Client: The target is a YCII-related domain-containing protein from Pseudomonadota.

Target sequence: MQFLALYTADSMGPPDAEHMKKMGALIDKQKKAGKLISTGGLKLRDKNGLRIRQKNGAATIENGGAAWAGATGWALLQAETREELVADVKEFLAVAGDGVSEVIEISDAPPEMKS

Starting minibinder: MSMAERAKRVAERLSEEEFVRRFKELWKKYAGVDATDEQAREVRKALKALYTIPNGPLIDIIEELE

Predicted complex (target, then binder):
């Protein structure tokens, strides 16, 4: 089963090299174990985000927003059970530091949508 | 080119002194809090070593510096 995870840190301080090195090692470990499919960074949404709303066939653009409450990291995870998923996220948080991982299961849609 | 590789190129191109000066200015701009000289030096070291994938304000900073 696959999951989207979004990480929001409690602190806005600069990352330190020890934590960055540990995070790189964890990413490699979880990818090799088949638990991490893909991961990346996100820009701050209040500075760089936009929302595009369609209403009655017309689109409007809103710059900045709180749709993803300040998340700065994303991951596509794979786990056989909820217990495995929770353990893997806890391992990530032990390295990433105080914060929140928001995790939701992804539906069985392929990269190309079935028409 | 990956964001990690772009960040490495920025960290290698700028001297330590110039990176520290620019990083502290830009961290205040994008993150809204101060960074120390030591924190900036540690970030530069980590980026040169490709330790991890940049995220948050670090992405904006790398894009501005490249």

However believable, the structures and binding effects here are computed, not measured.

What does E42I+A46E+P54R do to the starting binder, our first template?

Consultant: It is predicted to weaken binding sharply. In the template, binder E42 and A46 rest against target A17, A46 also meets target M20, and binder P54 grazes target G41. The variant cannot be placed reliably. A glutamate at 46 may be too large and polar for its neighbours, but no replacement is tested alone.

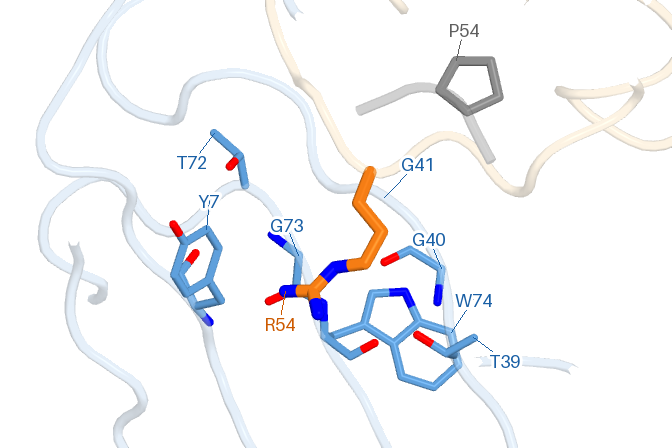
P54R is overlaid on the template's pose near target T39, G40 and G41, with the old side chain gray, the new one orange and target residues blue. These views use one predicted model apiece and draw its polar contacts as dashes; the description keeps to bonds found in a majority of the models.

Client: How about L47I+L58F+E63D?

Consultant: Binding is predicted to weaken. Binder D63 keeps the salt bridge to target K43, and I47 still brushes target M20, while F58 loses leucine's faint contact there. Binder T52 and I53 also come away from target M20 and G40, respectively, so the cost may lie in disturbed loop packing.

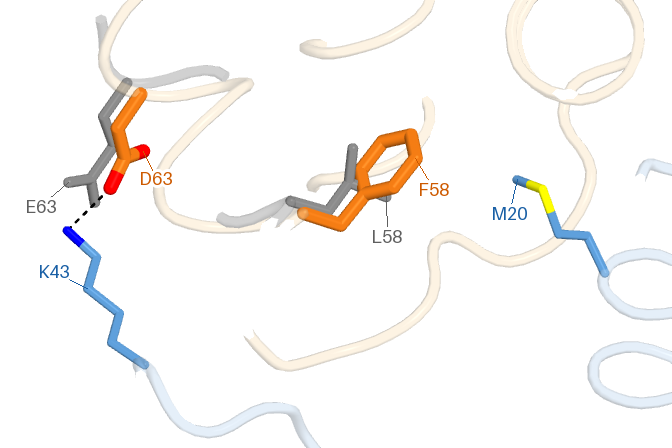
E63D and L58F are shown with target M20 and K43.

Client: And Q39Y+L47F+D60G?

Consultant: This variant is predicted to weaken binding greatly, and its position on the target is uncertain. In the template, binder Q39 lies against target P14, L47 skims target M20, and D60 hydrogen-bonds to target N48. Glycine cannot make that side-chain bond, and the aromatic rings could crowd their surroundings.

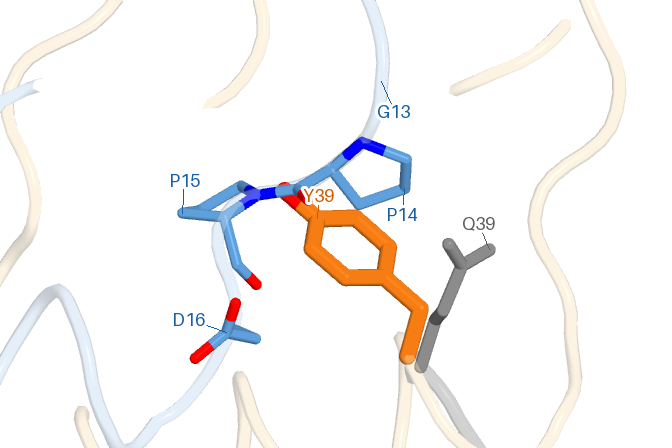
Q39Y is overlaid on the template's pose beside target G13 through D16.

Client: What happens with A46G+I53P?

Consultant: The pair is predicted to strengthen binding and becomes the template. Binder G46 only grazes target A17 and M20, where alanine sits snugly, and binder E42 gains a hydrogen bond to the backbone of target A17. Binder residue 53 moves from target T39 and G40 to M20. Glycine may let the helix settle differently while proline stiffens the loop, though their contributions cannot be separated.

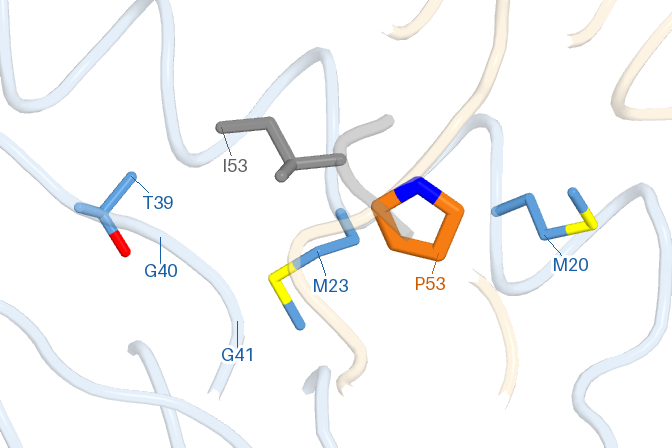
I53P appears with target M20, M23, T39 and G40.

Client: What does D60Q+L65G do?

Consultant: It is predicted to strengthen binding, so both replacements carry forward. Binder D60, which in the current template forms a salt bridge with target K43, gives way to a glutamine that simply lies against that lysine. Binder position 65 has no lasting target contact either way, and W27 loses its packing against target M12. These contacts do not explain the gain.

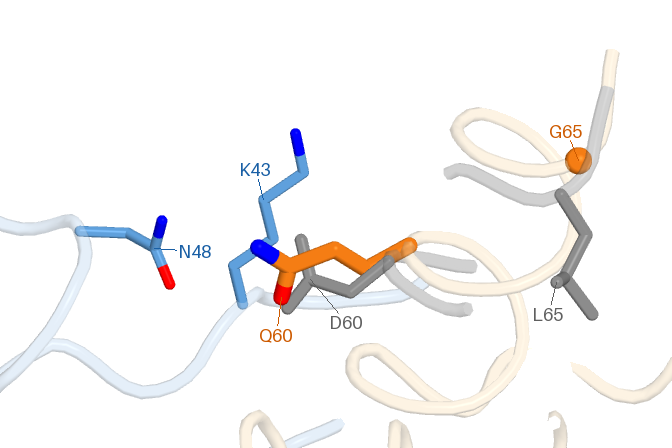
D60Q and L65G are shown with target K43 and N48.

Client: How does L26S+I59D+I61V fare?

Consultant: Binding is predicted to strengthen, making this the new template. Binder positions 26 and 61 stay clear of the target, while D59 lightly touches target G41, where the template's isoleucine has no steady partner. Binder Q60 gains a hydrogen bond to target N48, which suggests an indirect benefit from adjusting the binder's fourth helix.

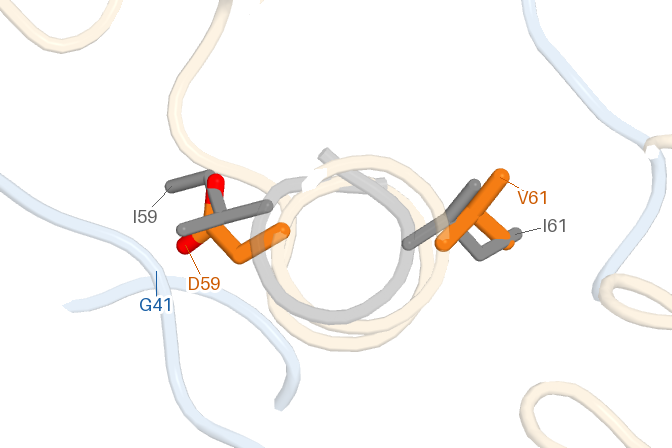
I59D and I61V are shown with target G41.

Client: What about Y30D+P54Q+D59Y?

Consultant: These are predicted to weaken binding substantially. Binder D30 gains contacts with target K43, L44 and N48, but Y59 loses the light touch on target G41. Binder P54 fits against target I27, T39 and G40, whereas Q54 meets M23 and I27. Binder V43, P53 and P57 each lose packing too, which may outweigh the new hydrogen bonds.

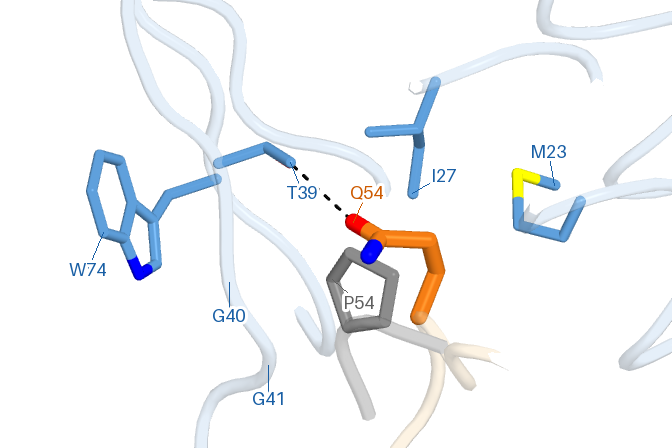
P54Q appears among target M23, I27, T39 and G40.

Client: And G46P+D59E?

Consultant: Predicted binding weakens markedly. Binder P46 sits more firmly against target A17 and M20, and E59 hydrogen-bonds to the backbone of target G41. However, binder E42 loses target D16 and A17, and binder K45 also leaves A17. Proline lacks a backbone amide hydrogen and may distort the helix that presents them.

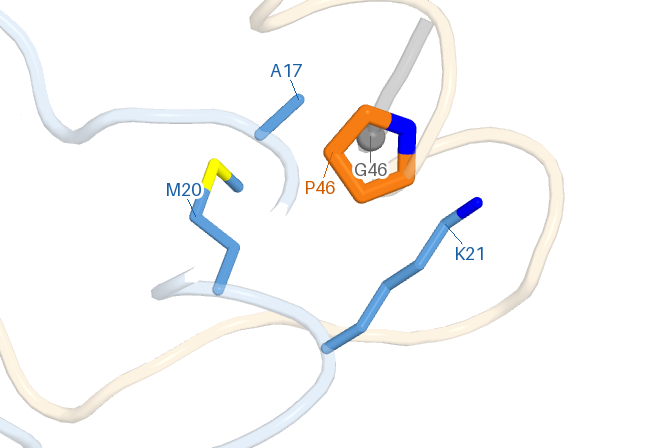
G46P is shown beside target A17, M20 and K21.

Client: What comes of L50G+I62V?

Consultant: It is predicted to leave binding about the same, and the template is kept. Neither binder position holds a steady contact with the target before or after, which may be why smaller residues are tolerated.

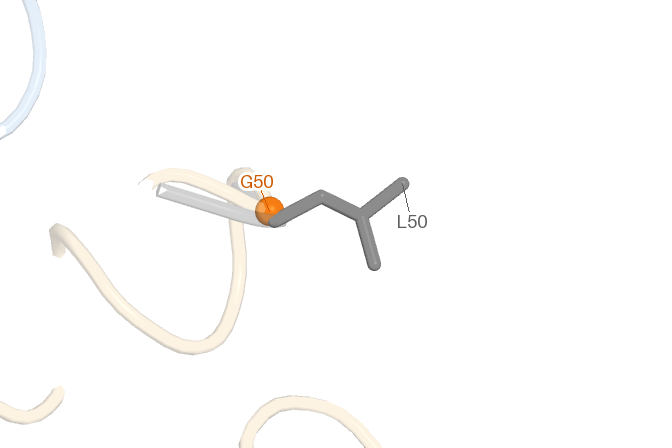
L50G is shown with no target residue near enough to draw.

Client: How about Y30S+L47I?

Consultant: That is predicted to weaken binding severely, leaving no dependable bound arrangement. Binder Y30 only brushes target L44, but L47 in this template rests against target M20. Isoleucine branches closer to the backbone and may fit less well. Both variants containing L47I lose ground, though neither isolates it.

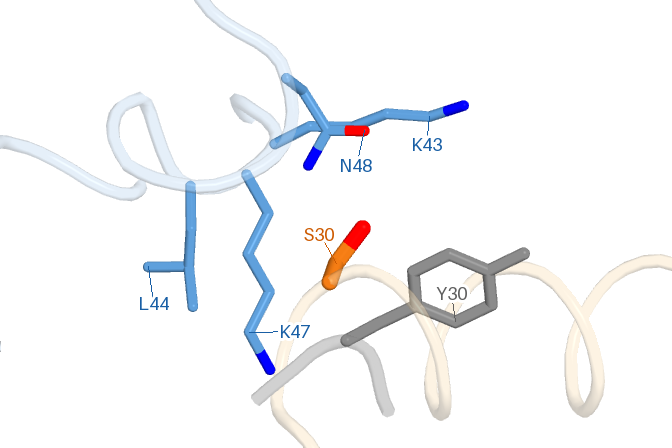
Y30S appears with target K43, L44, K47 and N48.

Client: What is the effect of Y30N+E42Y+V43A?

Consultant: The combination is predicted to weaken binding. Binder N30 stays peripheral, and Y42 still meets target D16 and bonds to A17, backbone to backbone. Binder A43 only skims target P15, which valine covers well. Losing that nonpolar fit is a plausible cause.

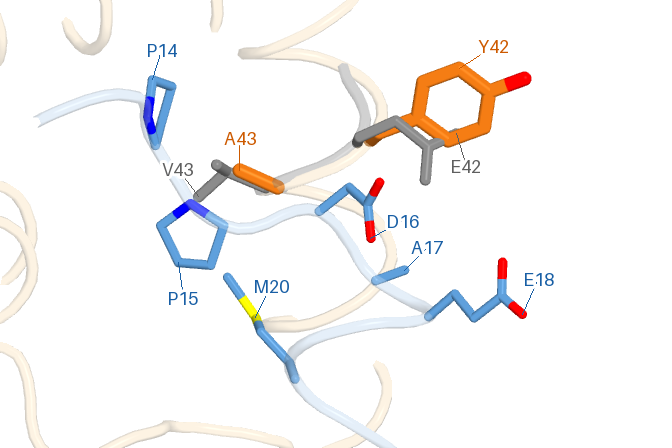
E42Y and V43A are shown near target P15, D16, A17 and M20.

Client: And Y51V+N55L?

Consultant: Binding is predicted to weaken considerably. Binder V51 retains tyrosine's partners, target M20 and K21. Binder L55 settles against target P15, whereas asparagine grazes P15, G41 and T72. The contacts offer no clear explanation, although valine supplies much less surface than an aromatic ring.

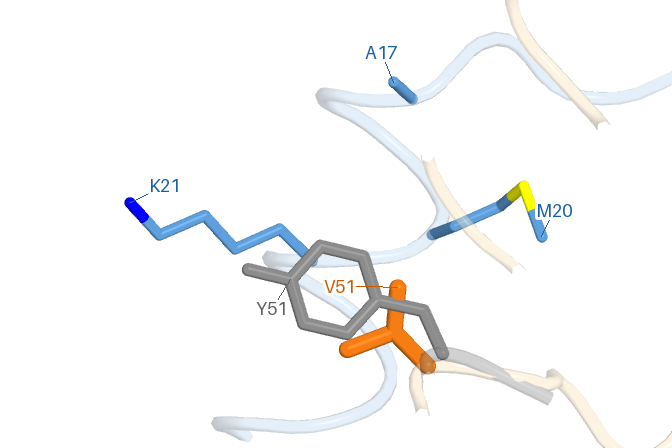
Y51V is shown beside target A17, M20 and K21.

Client: What does E42D+P54L do?

Consultant: It is predicted to weaken binding by a wide margin. The shorter binder D42 still touches target D16 but loses the bond to the A17 backbone. Binder L54 keeps target T39 and G40 while exchanging I27 for M23 and F92, and binder P53 loses M23. Both the reach at 42 and the loop's proline-set shape may matter.

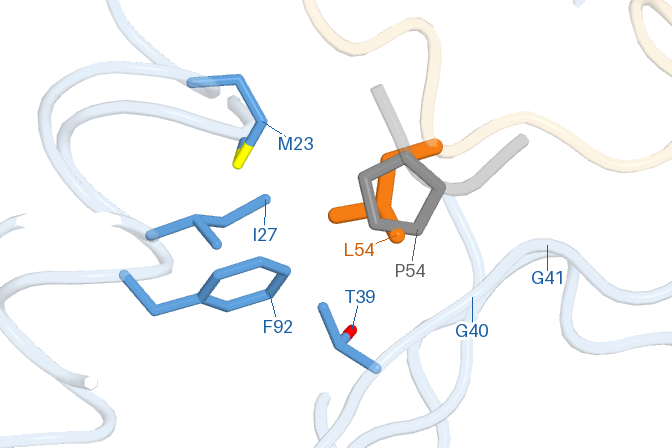
P54L appears among target M23, I27, T39, G40 and F92.

Client: How does D59V+Q60L compare?

Consultant: A large weakening of binding is predicted, with no trustworthy placement. Binder D59 has only a glancing contact with target G41, but Q60 lies along target K43 and hydrogen-bonds to N48. Leucine's side chain cannot supply that bond, so it may suit this polar patch poorly.

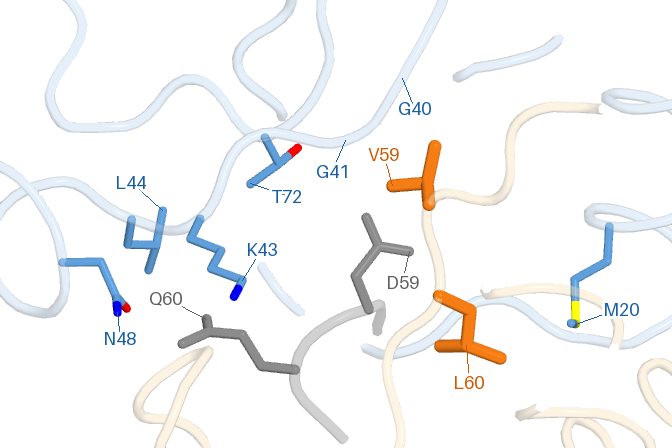
Q60L and D59V are overlaid on the template's pose near target G41, K43 and N48.

Client: What about N55D+P57A?

Consultant: Together they are predicted to weaken binding greatly. The binder shifts, with D55 settling on target G40 and A57 losing proline's contact with target T72. Binder V43, P53 and P54 part from target P15, M23 and I27, respectively. This suggests that the junction of loop and helix helps position much of the interface.

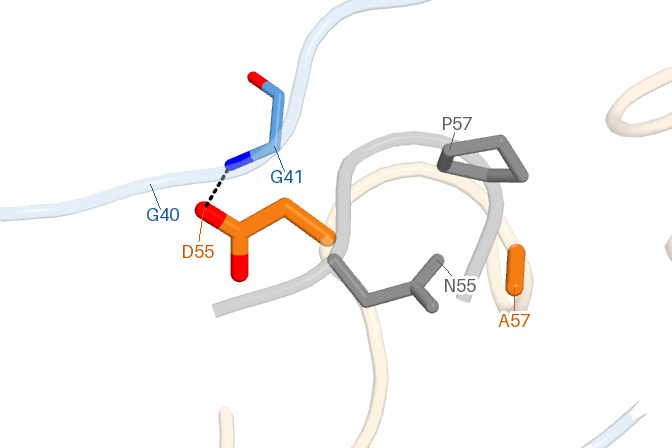
N55D and P57A are shown with target G40 and G41, with the old binder overlaid on the new pose.

Client: And Q39L+E42I+Y51Q?

Consultant: Predicted binding weakens steeply, and the complex is too uncertain to read. In the template, binder Q39 meets target P14, E42 engages target D16 and A17, and Y51 covers target M20 and K21. Any of the replacements could disturb the fit along this stretch.

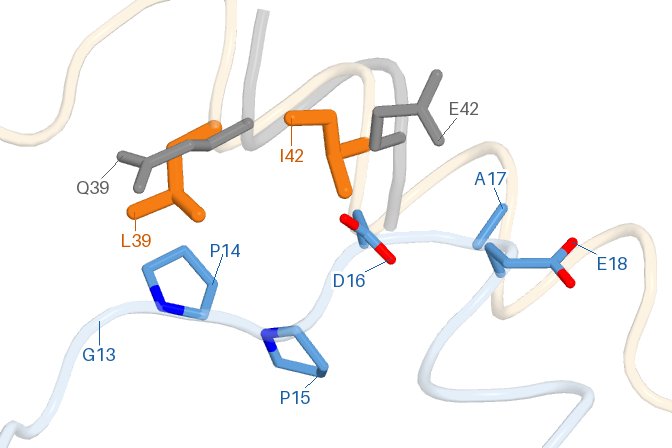
E42I and Q39L are overlaid on the template's pose near target P14, D16 and A17.

Client: What happens with K29Q+N55S+G56K?

Consultant: This is predicted to weaken binding heavily, and no reliable arrangement emerges. Binder K29 and N55 touch the target only lightly, but G56 forms a backbone-to-backbone hydrogen bond with target T72. A lysine side chain may obstruct so close an approach.

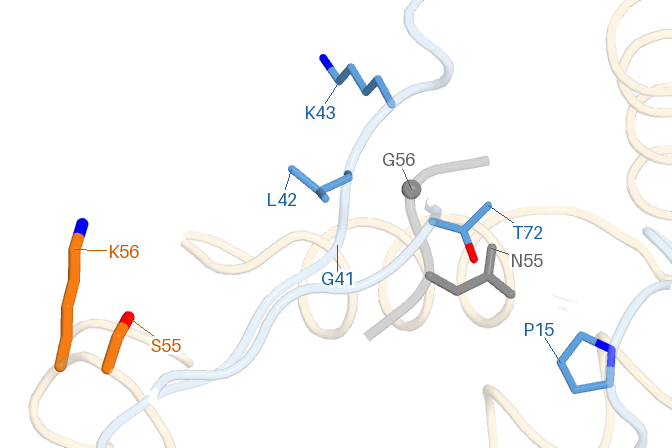
G56K and N55S are overlaid on the template's pose near target P15, G41 and T72.

Client: How does W27I+E63W fare?

Consultant: Binding is predicted to weaken drastically, with the binder's placement unresolved. Binder W27 hydrogen-bonds to the backbone of target M12 and lies over G13 and P14, while binder E63 pairs with target K43. Isoleucine lacks the ring and its hydrogen-bond donor, and tryptophan lacks the charge, so either loss could be responsible.

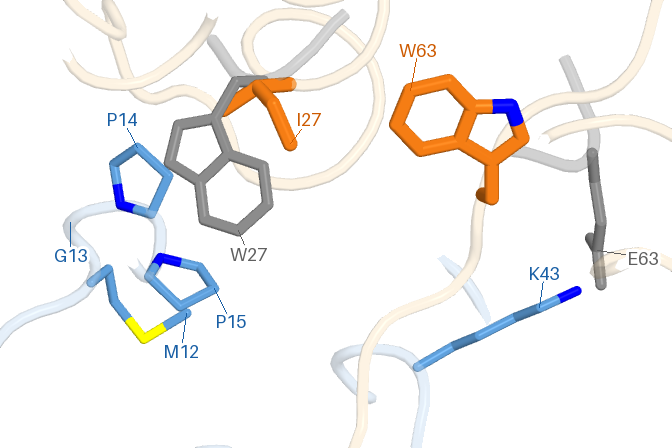
W27I and E63W are overlaid on the template's pose with target M12, G13, P14 and K43.

Client: And D59P+Q60Y+E63Q?

Consultant: They are predicted to weaken binding a great deal. Binder Y60 only grazes target G41 and K43, without glutamine's bond to N48, and binder Q63 loses the salt bridge to K43. Binder P59 has no lasting contact, and P57 leaves target T72. The lost polar pairings probably contribute, perhaps alongside helix strain from the new proline.

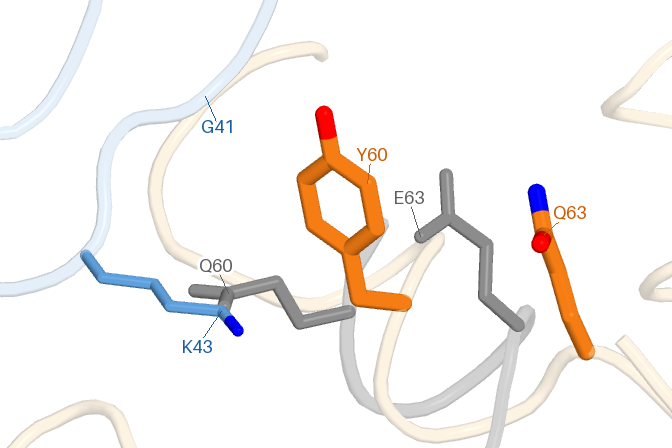
Q60Y and E63Q are shown with target G41 and K43, with the old binder overlaid on the new pose.

Client: Which design comes out best overall?

Consultant: The template carrying L26S+A46G+I53P+I59D+D60Q+I61V+L65G. It is predicted to bind far more strongly than the starting design, and its interface is modelled with confidence.

Final sequence: MSMAERAKRVAERLSEEEFVRRFKESWKKYAGVDATDEQAREVRKGLKALYTPPNGPLDQVIEEGE

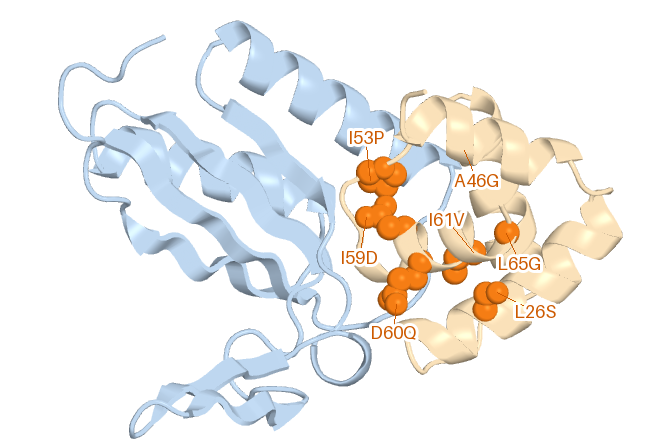
The whole final complex shows the target in pale blue and the binder in pale orange, with side chains that differ from the start as orange spheres.

Client: So what does this target want from a binder?

Consultant: The predictions favor a fit across three regions, though every variant combines replacements, so individual preferences remain inferences.

Along target M12 to P15, they favor aromatic and compact nonpolar side chains: binder F23, A31, V33, A35 and V43, with Q39 alongside and W27 supplying both a broad ring and a hydrogen bond.

Along target D16 to I27, they favor binder E42 reaching the A17 backbone, K45 beside it, a tiny residue at 46, and L47 and Y51 against target M20. Binder prolines 53 and 54 extend that packing to target M23, I27, T39 and G40.

Around target T72, K43 and N48, they favor binder G56 and P57 for a close approach, a hydrogen-bonding glutamine at 60 and an acidic side chain at 63.

The predictions argue against proline at binder 46 or 59, bulk at 56, replacing P54 or P57, shrinking W27, V43 or Y51, and exchanging the polar groups at 60 and 63 for hydrophobic ones. They also disfavor new contacts that come at the expense of this existing fit.